Designing a small binder for FliJ, one change at a time

The target is the bacterial flagellar protein FliJ.

Target sequence: MAISSSRFDTLTQLSERRRDGAARQLTSQRQRQETAAQQLVTLEQYRLDYCQQMQARLTRGLDPASWHNYQAFIASLDKAIAQCRARVTREQTQTHHQHQRLVKEQQTHAAWQGLADRASLSAALQARTAEQRQSDEQATQAWLRRANG

Starting binder sequence: SELEELRRRIESGDLSPEEINEIYEELNPEMEELNEELQSDGGENFDEIIRKMKEIPELFMMLMSQ

Here is the predicted structure of the unmutated complex.
Amino acid sequence: MAISSSRFDTLTQLSERRRDGAARQLTSQRQRQETAAQQLVTLEQYRLDYCQQMQARLTRGLDPASWHNYQAFIASLDKAIAQCRARVTREQTQTHHQHQRLVKEQQTHAAWQGLADRASLSAALQARTAEQRQSDEQATQAWLRRANG
Amino acid sequence: SELEELRRRIESGDLSPEEINEIYEELNPEMEELNEELQSDGGENFDEIIRKMKEIPELFMMLMSQ
């Protein structure tokens, strides 16, 4: 094989592995984003339910200890929701970055594959031309030998 | 675990006002610990943190139904 043809095949194989790795990372990252988003929805639903129950209890009156526990819980739940919202945003950003990484690896692989394909086609065409000339020369020499003989 | 023990106590019923207050005092630190775990990045423990975020509020609601 010519040196340039072997190099294109090597780069195609290397870029294929990088593309496949990026694809697996993107799939995993998308799952992380979906899980975080669903858990945020779950926490927001719990907060709504809890607030509705507390409003019902307010009509019956609350003692100071119950009011303190309610305030502490809501504050902690709101902190957890805020942290989950921040996590959802970070996962969205990571998904975007992983998607762009995959696009770049796909483009790189396609470029090397295209160069490998063109080199392979060019070599095949050159081989067919050489075979035709050799066949033509052999026929001419055979004809000339018969004519002189 | 600690949350399973608290659930068992709440489900037993017939809690005195003193017992109810003791359970509240045990639940509040559990929420604070969960928030600290969330803040410190629960990448390795993400699923466990999410499970606790469902269980602890549920226990508060069960206790308030007493």

Every structure here, and every gain, loss or tie in binding, is a computed estimate rather than a measurement.

Problem. In the starting binder, F46 on the third helix rests against target T35 and R87. What does F46V do to binding?

Solution. It is predicted to impair binding, and the starting design stays. The variant cannot be placed reliably on the target. Valine is probably too short to cover the surface that the phenyl ring reaches.

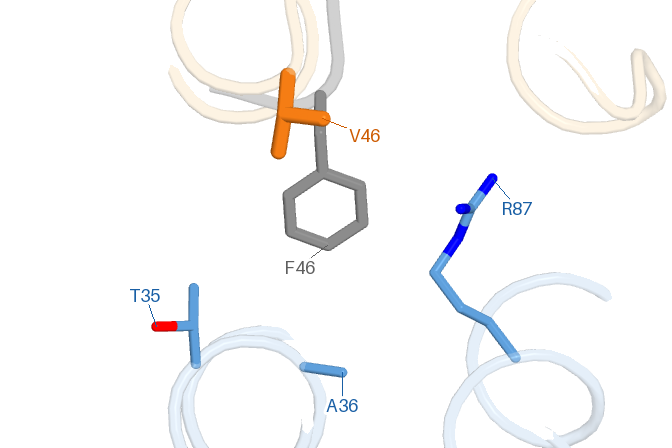
F46V beside target T35, A36 and R87, with the old side chain gray, the new one orange and target residues blue, as in the other close-ups. The close-ups each come from a single predicted structure, whose polar contacts are dashed; the text follows the consensus of the predictions, so the two can differ.

Problem. Binder M61, farther along the third helix, lies against target D49, Y50 and Q53. Does M61H raise, lower or preserve binding?

Solution. It preserves predicted binding and is not adopted. Histidine touches only Q53, while binder N28 picks up a contact with target A72. Methionine's extra contacts appear dispensable here, or else the gain at N28 offsets their loss.

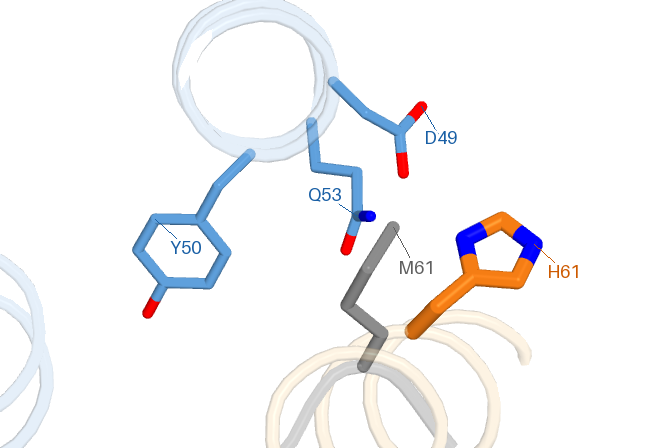
M61H with target D49, Y50 and Q53.

Problem. Binder Q39, on the second helix, only grazes target Q83. Is the Q39L variant a stronger or weaker binder than the best design so far?

Solution. A weaker one, by prediction, so glutamine stays. No dependable bound arrangement emerges. A polar side chain may suit the polar neighborhood of Q83 better, but so faint a contact does not really explain the loss.

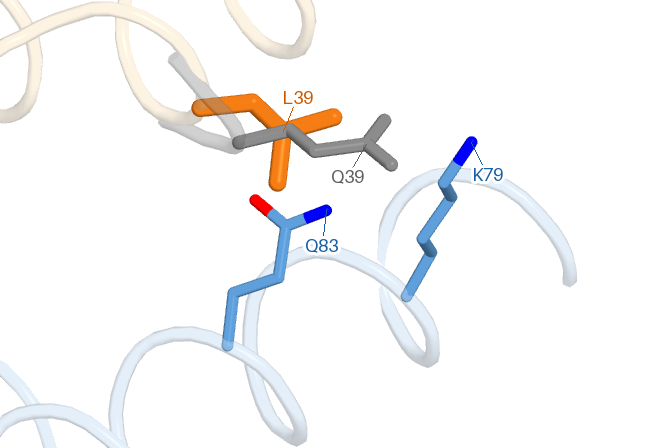
Q39L near target K79 and Q83.

Problem. On the binder's third helix, I50 sits against target Q39. What is the consequence of I50L for target engagement?

Solution. Engagement is predicted to weaken, and the change is dropped. The variant finds no convincing fit. Leucine is the same size as isoleucine but branches one carbon farther from the backbone, so shape probably matters here as well as hydrophobicity.

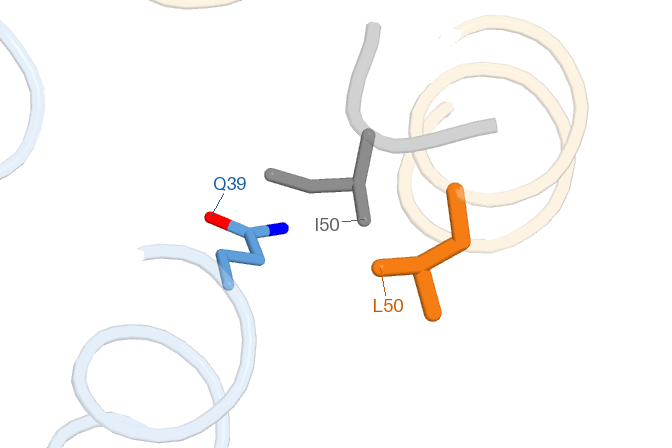
I50L beside target Q39.

Problem. Binder N28, on the second helix, forms a hydrogen bond with target N69. Would the binder bind better or worse after N28Y?

Solution. Worse, the prediction suggests, and asparagine is retained. Where the variant would sit is uncertain. Tyrosine replaces a compact amide with a large ring, which probably cannot make the same bond and may crowd the target helix.

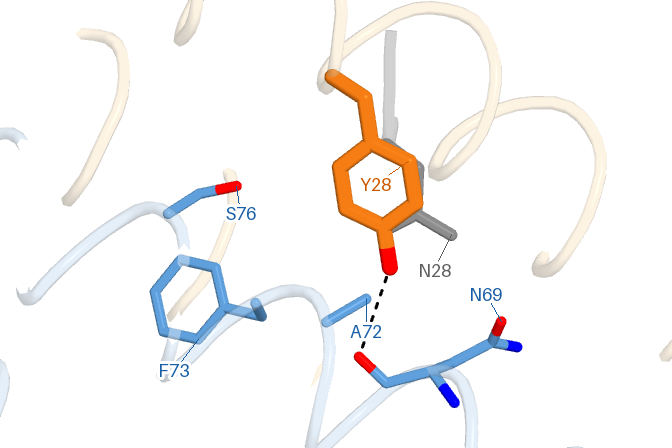
N28Y among target N69, A72, F73 and S76.

Problem. Binder E58, on the third helix, has no lasting contact with the target. Is E58D positive, negative or null for affinity?

Solution. Positive for predicted affinity, and this variant becomes the best design so far. Aspartate lies against target Y46 and hydrogen-bonds to it. Elsewhere, binder N21 gains a hydrogen bond to target S66, and binder N28 gains bonds to the backbone of target N69 and F73. Removing one methylene keeps the charge but seems to put the carboxylate where the tyrosine can meet it.

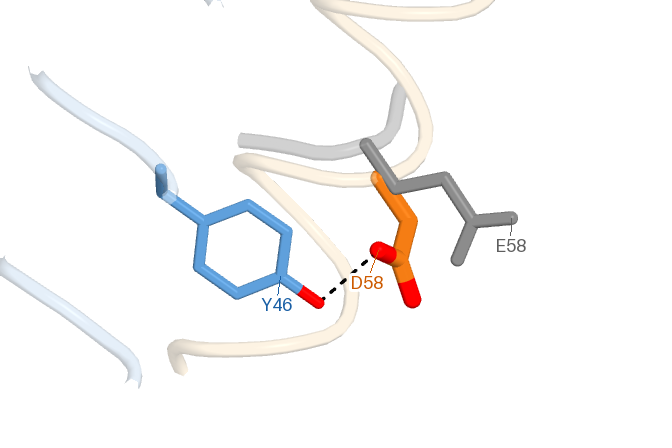
E58D beside target Y46.

Problem. In the design now carrying E58D, binder D47 on the third helix hydrogen-bonds to target Q39. What does D47S do to binding?

Solution. It impairs modelled binding, so aspartate stays. Serine merely brushes target T35 and Q39, and binder F46 loses contact with target Q83. The shorter side chain probably cannot reach far enough to keep the bond.

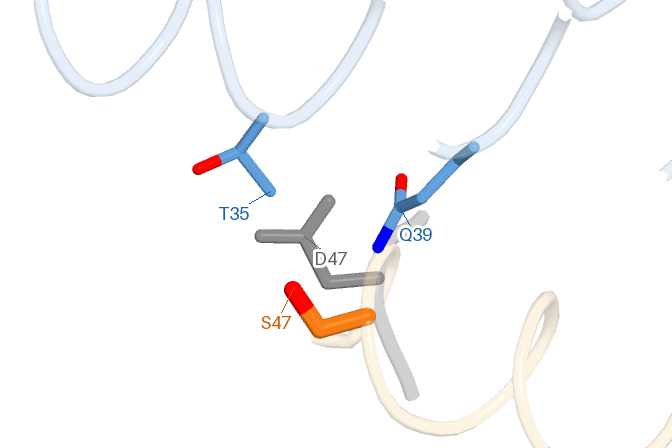
D47S with target T35 and Q39.

Problem. Binder F46 now nestles against target Q83, C84 and R87. Does F46Y raise, lower or preserve binding?

Solution. It lowers predicted binding sharply and is discarded. Tyrosine keeps only the contact with R87. Binder I50 also comes away from target C84, and binder K54 from target T42. The added hydroxyl may keep the ring from seating properly. Taken with F46V, this suggests a site that wants a sizable, wholly nonpolar side chain.

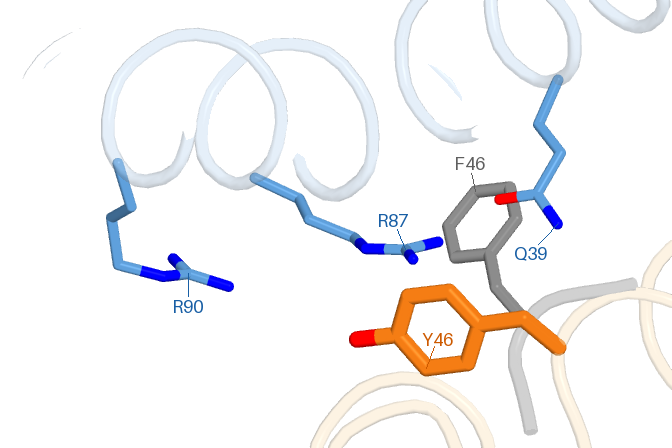
F46Y with target Q39, R87 and R90.

Problem. On the binder's third helix, F60 touches the rings of target Y50 and F73. Is the F60Q variant a stronger or weaker binder than the best design so far?

Solution. A much weaker one in the model, and it is set aside. Glutamine hydrogen-bonds to target Y50, but the binder shifts. Binder N21 loses its bond to target S66, and binder N28 trades its two bonds to the target backbone for one to N69. Binder F46 gains contact with target T42, and the backbone of binder M53 bonds to target Y46. These gains apparently cannot replace an aromatic ring on an aromatic patch.

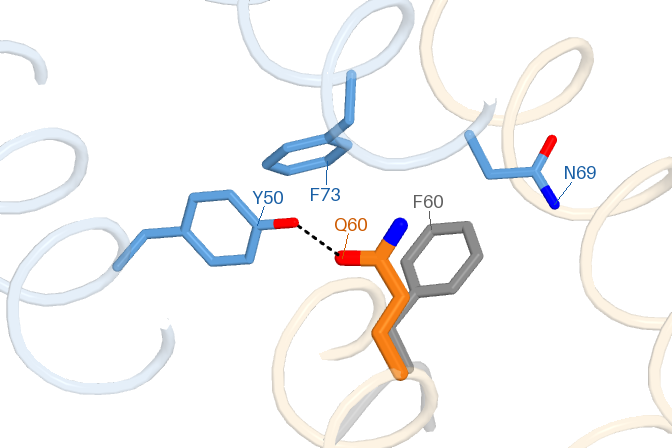
F60Q with target Y50, N69 and F73.

Problem. Binder N35, on the second helix, hydrogen-bonds to the backbone of target S76 and A80. What is the consequence of N35W for target engagement?

Solution. Far weaker engagement is predicted, so asparagine remains. The complex can no longer be modelled with confidence. Bonding to the backbone takes a close approach, and bulky tryptophan likely both removes the bonds and holds the helices apart.

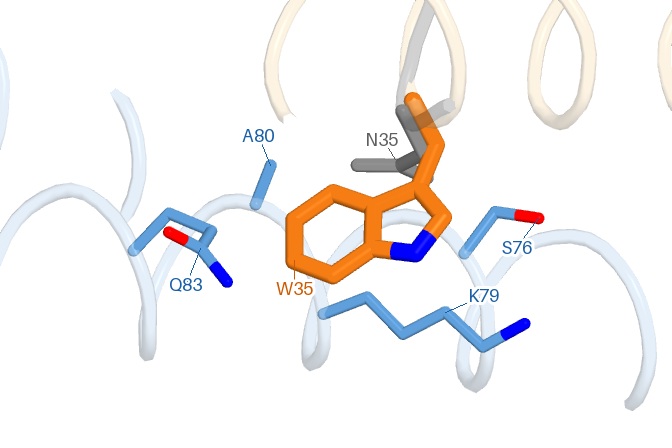
N35W among target S76, K79, A80 and Q83.

Problem. One helical turn away, binder M31 fits against target F73, S76 and L77. Would the binder bind better or worse after M31L?

Solution. Much worse, according to the prediction, and the change is rejected. No trustworthy placement is found. Leucine is also hydrophobic, but it is shorter and branched, and may not follow this surface as flexible methionine does.

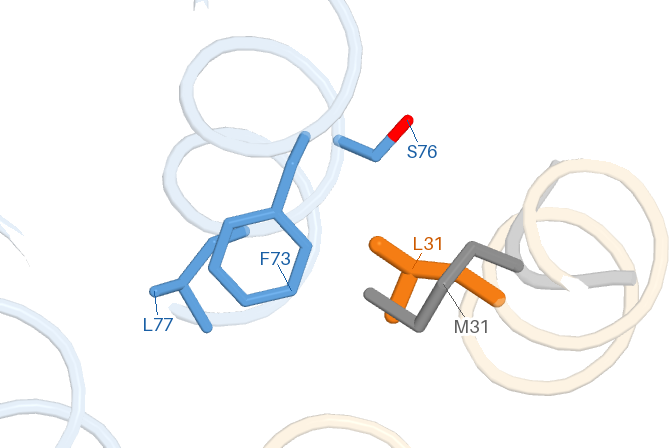
M31L with target F73, S76 and L77.

Problem. Take the same binder M31, still against target F73, S76 and L77. Is M31A positive, negative or null for affinity?

Solution. Strongly negative for computed affinity, so methionine stays. The binding arrangement is again unresolved. Alanine is too small to crowd the site and more likely leaves a gap. Together, the two variants point to a need for methionine's reach and unbranched shape.

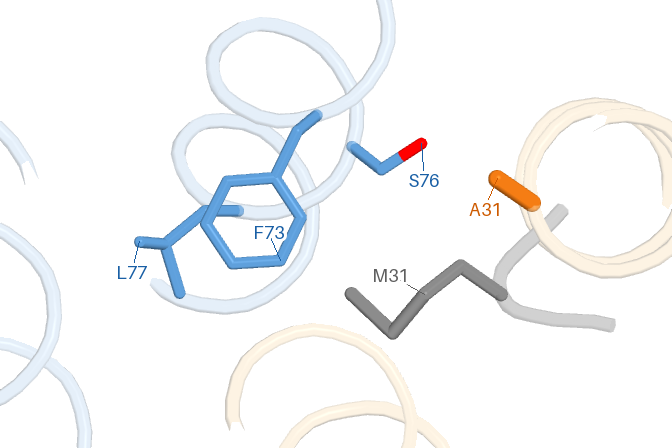
M31A with target F73, S76 and L77.

Problem. Binder P57 sits within the third helix, against target Y46 and F73. What does P57G do to binding?

Solution. It enhances predicted binding and joins E58D in the best design so far. The glycine backbone hydrogen-bonds to target Y46. Binder N28 gains a bond to target N69, and binder I50 meets target L43, though N28 loses its contacts with target F73 and binder M31 leaves target L77. Removing proline's rigid ring may let the helix settle closer to the target's aromatic residues.

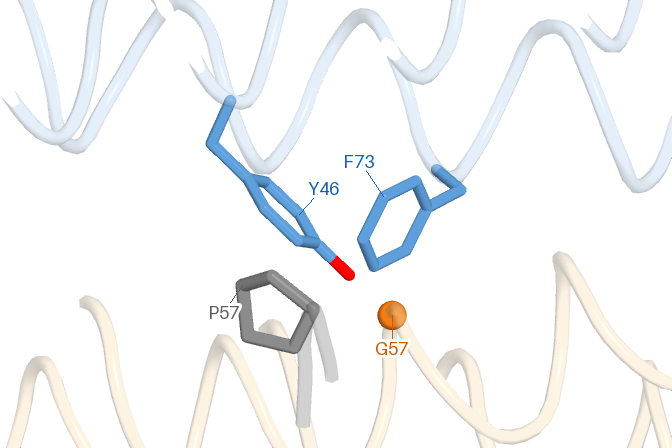
P57G with target Y46 and F73.

Problem. With E58D and P57G in place, binder N21 on the second helix only skims target A65 and N69. Does N21T raise, lower or preserve binding?

Solution. It raises predicted binding and is carried forward as well. Threonine makes no persistent contact with the target. The gains are distant: binder Q39 meets target Q83, the backbone of binder G43 in a loop bonds to target Q39, and binder F46 meets target T42. The effect may be indirect, as the local contacts do not explain it.

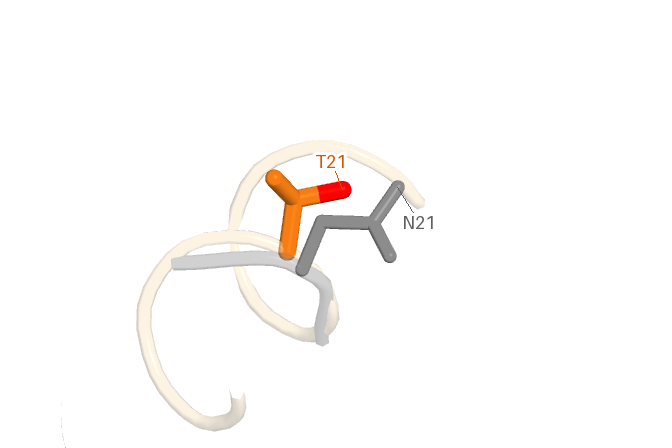
N21T, with no target residue near enough to be drawn.

Problem. Binder F60 now rests on target N69 and F73. Is the F60Y variant a stronger or weaker binder than the best design so far?

Solution. Neither: it is predicted to bind about equally, and phenylalanine stays. Tyrosine touches the same two residues. Set beside F60Q, this suggests that the ring is what matters, and that binder position 60, unlike 46, has room for a hydroxyl.

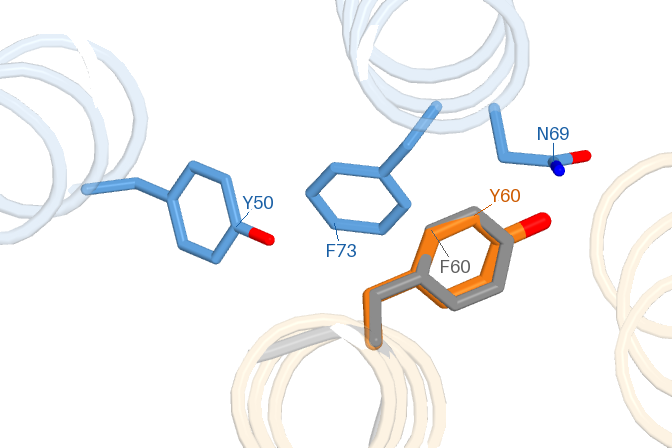
F60Y with target Y50, N69 and F73.

Problem. Binder I50 now leans on target L43. What is the consequence of I50V for target engagement?

Solution. Probably no change in modelled engagement, so isoleucine is kept. Valine still reaches L43. Unlike leucine, it shares isoleucine's branching next to the backbone, which may be why it is tolerated, although I50L was tried on an earlier design.

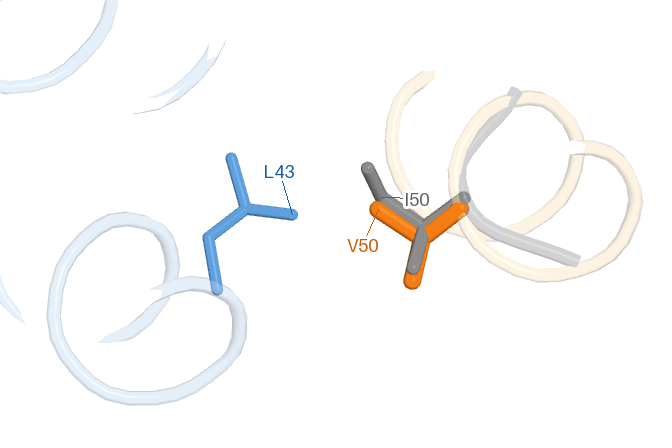
I50V beside target L43.

Problem. Near the end of the third helix, binder M64 contacts target M54, S66 and Y70. Would the binder bind better or worse after M64I?

Solution. Neither; predicted binding is similar, and the change is not taken up. Isoleucine keeps M54 and Y70 and exchanges S66 for R57. Binder Y24 and D47 gain hydrogen bonds to target S66 and Q39 respectively, and binder F46 meets target R87, while the three contacts that arrived with N21T disappear. This patch seems to accept either hydrophobic shape.

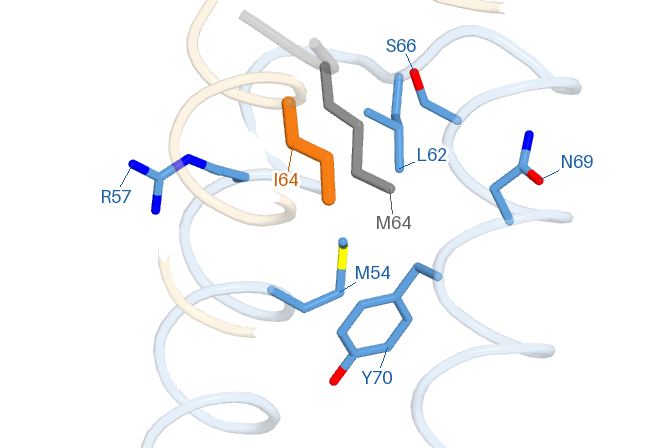
M64I among target M54, R57, L62, S66, N69 and Y70.

Problem. Binder E32, on the second helix, forms a salt bridge with target K79. Is E32I positive, negative or null for affinity?

Solution. Null, most likely, for predicted affinity, and glutamate remains. Isoleucine loses the bridge and makes no stable contact in its place. The charge pair may be exposed to water, where such pairs often contribute little.

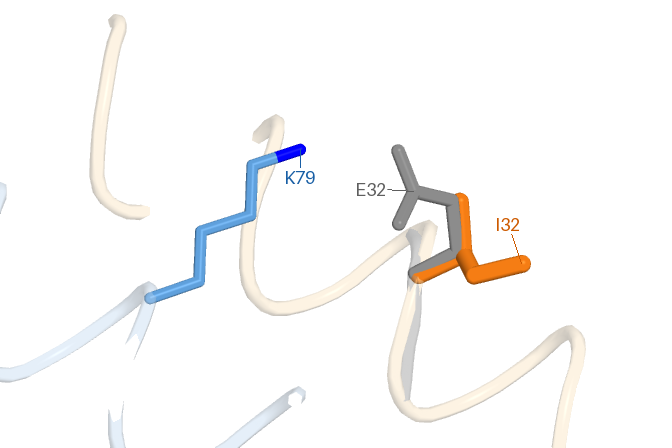
E32I beside target K79.

The best design overall carries N21T, P57G and E58D. It is predicted to bind far better than the starting design, and its interface is modelled with confidence.

Final binder sequence: SELEELRRRIESGDLSPEEITEIYEELNPEMEELNEELQSDGGENFDEIIRKMKEIGDLFMMLMSQ

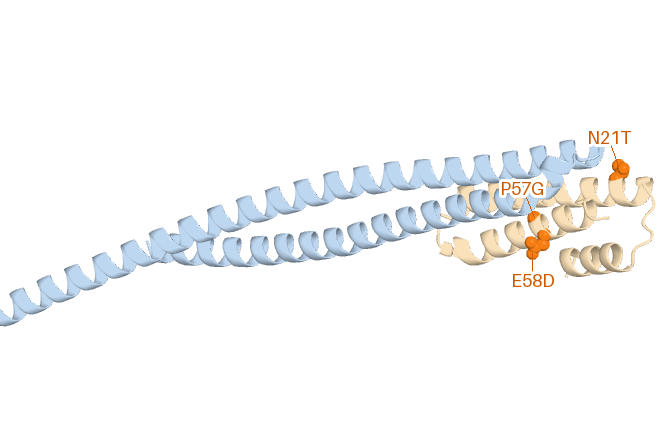
The whole final complex, with the target pale blue, the binder pale orange and the side chains that differ from the start as orange spheres.

Against FliJ, the predictions favor two binder helices carrying well-fitted nonpolar side chains and compact polar ones. Among the nonpolar positions, they favor methionine at binder 31, against target F73 and S76, and phenylalanine at binder 46, near target T42 and C84. They also favor isoleucine or valine at binder 50, against target L43, and an aromatic ring at binder 60, against target F73. Among the polar positions, they favor asparagine at binder 28 and 35, bonding to target N69 and to the backbone of target S76 and A80, with glutamine at binder 39 and aspartate at 47.

The predictions also prefer glycine to proline at binder 57, whose backbone bonds to target Y50 in the final model. They favor aspartate at 58 and threonine at 21 too, though neither keeps a steady target contact in that model. Binder positions 32, 61 and 64 each tolerate the one alternative tried. The changes they disfavor most are a hydroxyl on the ring at binder 46, loss of the ring at 60, a bulky residue at 35, and a shorter or branched side chain at 31.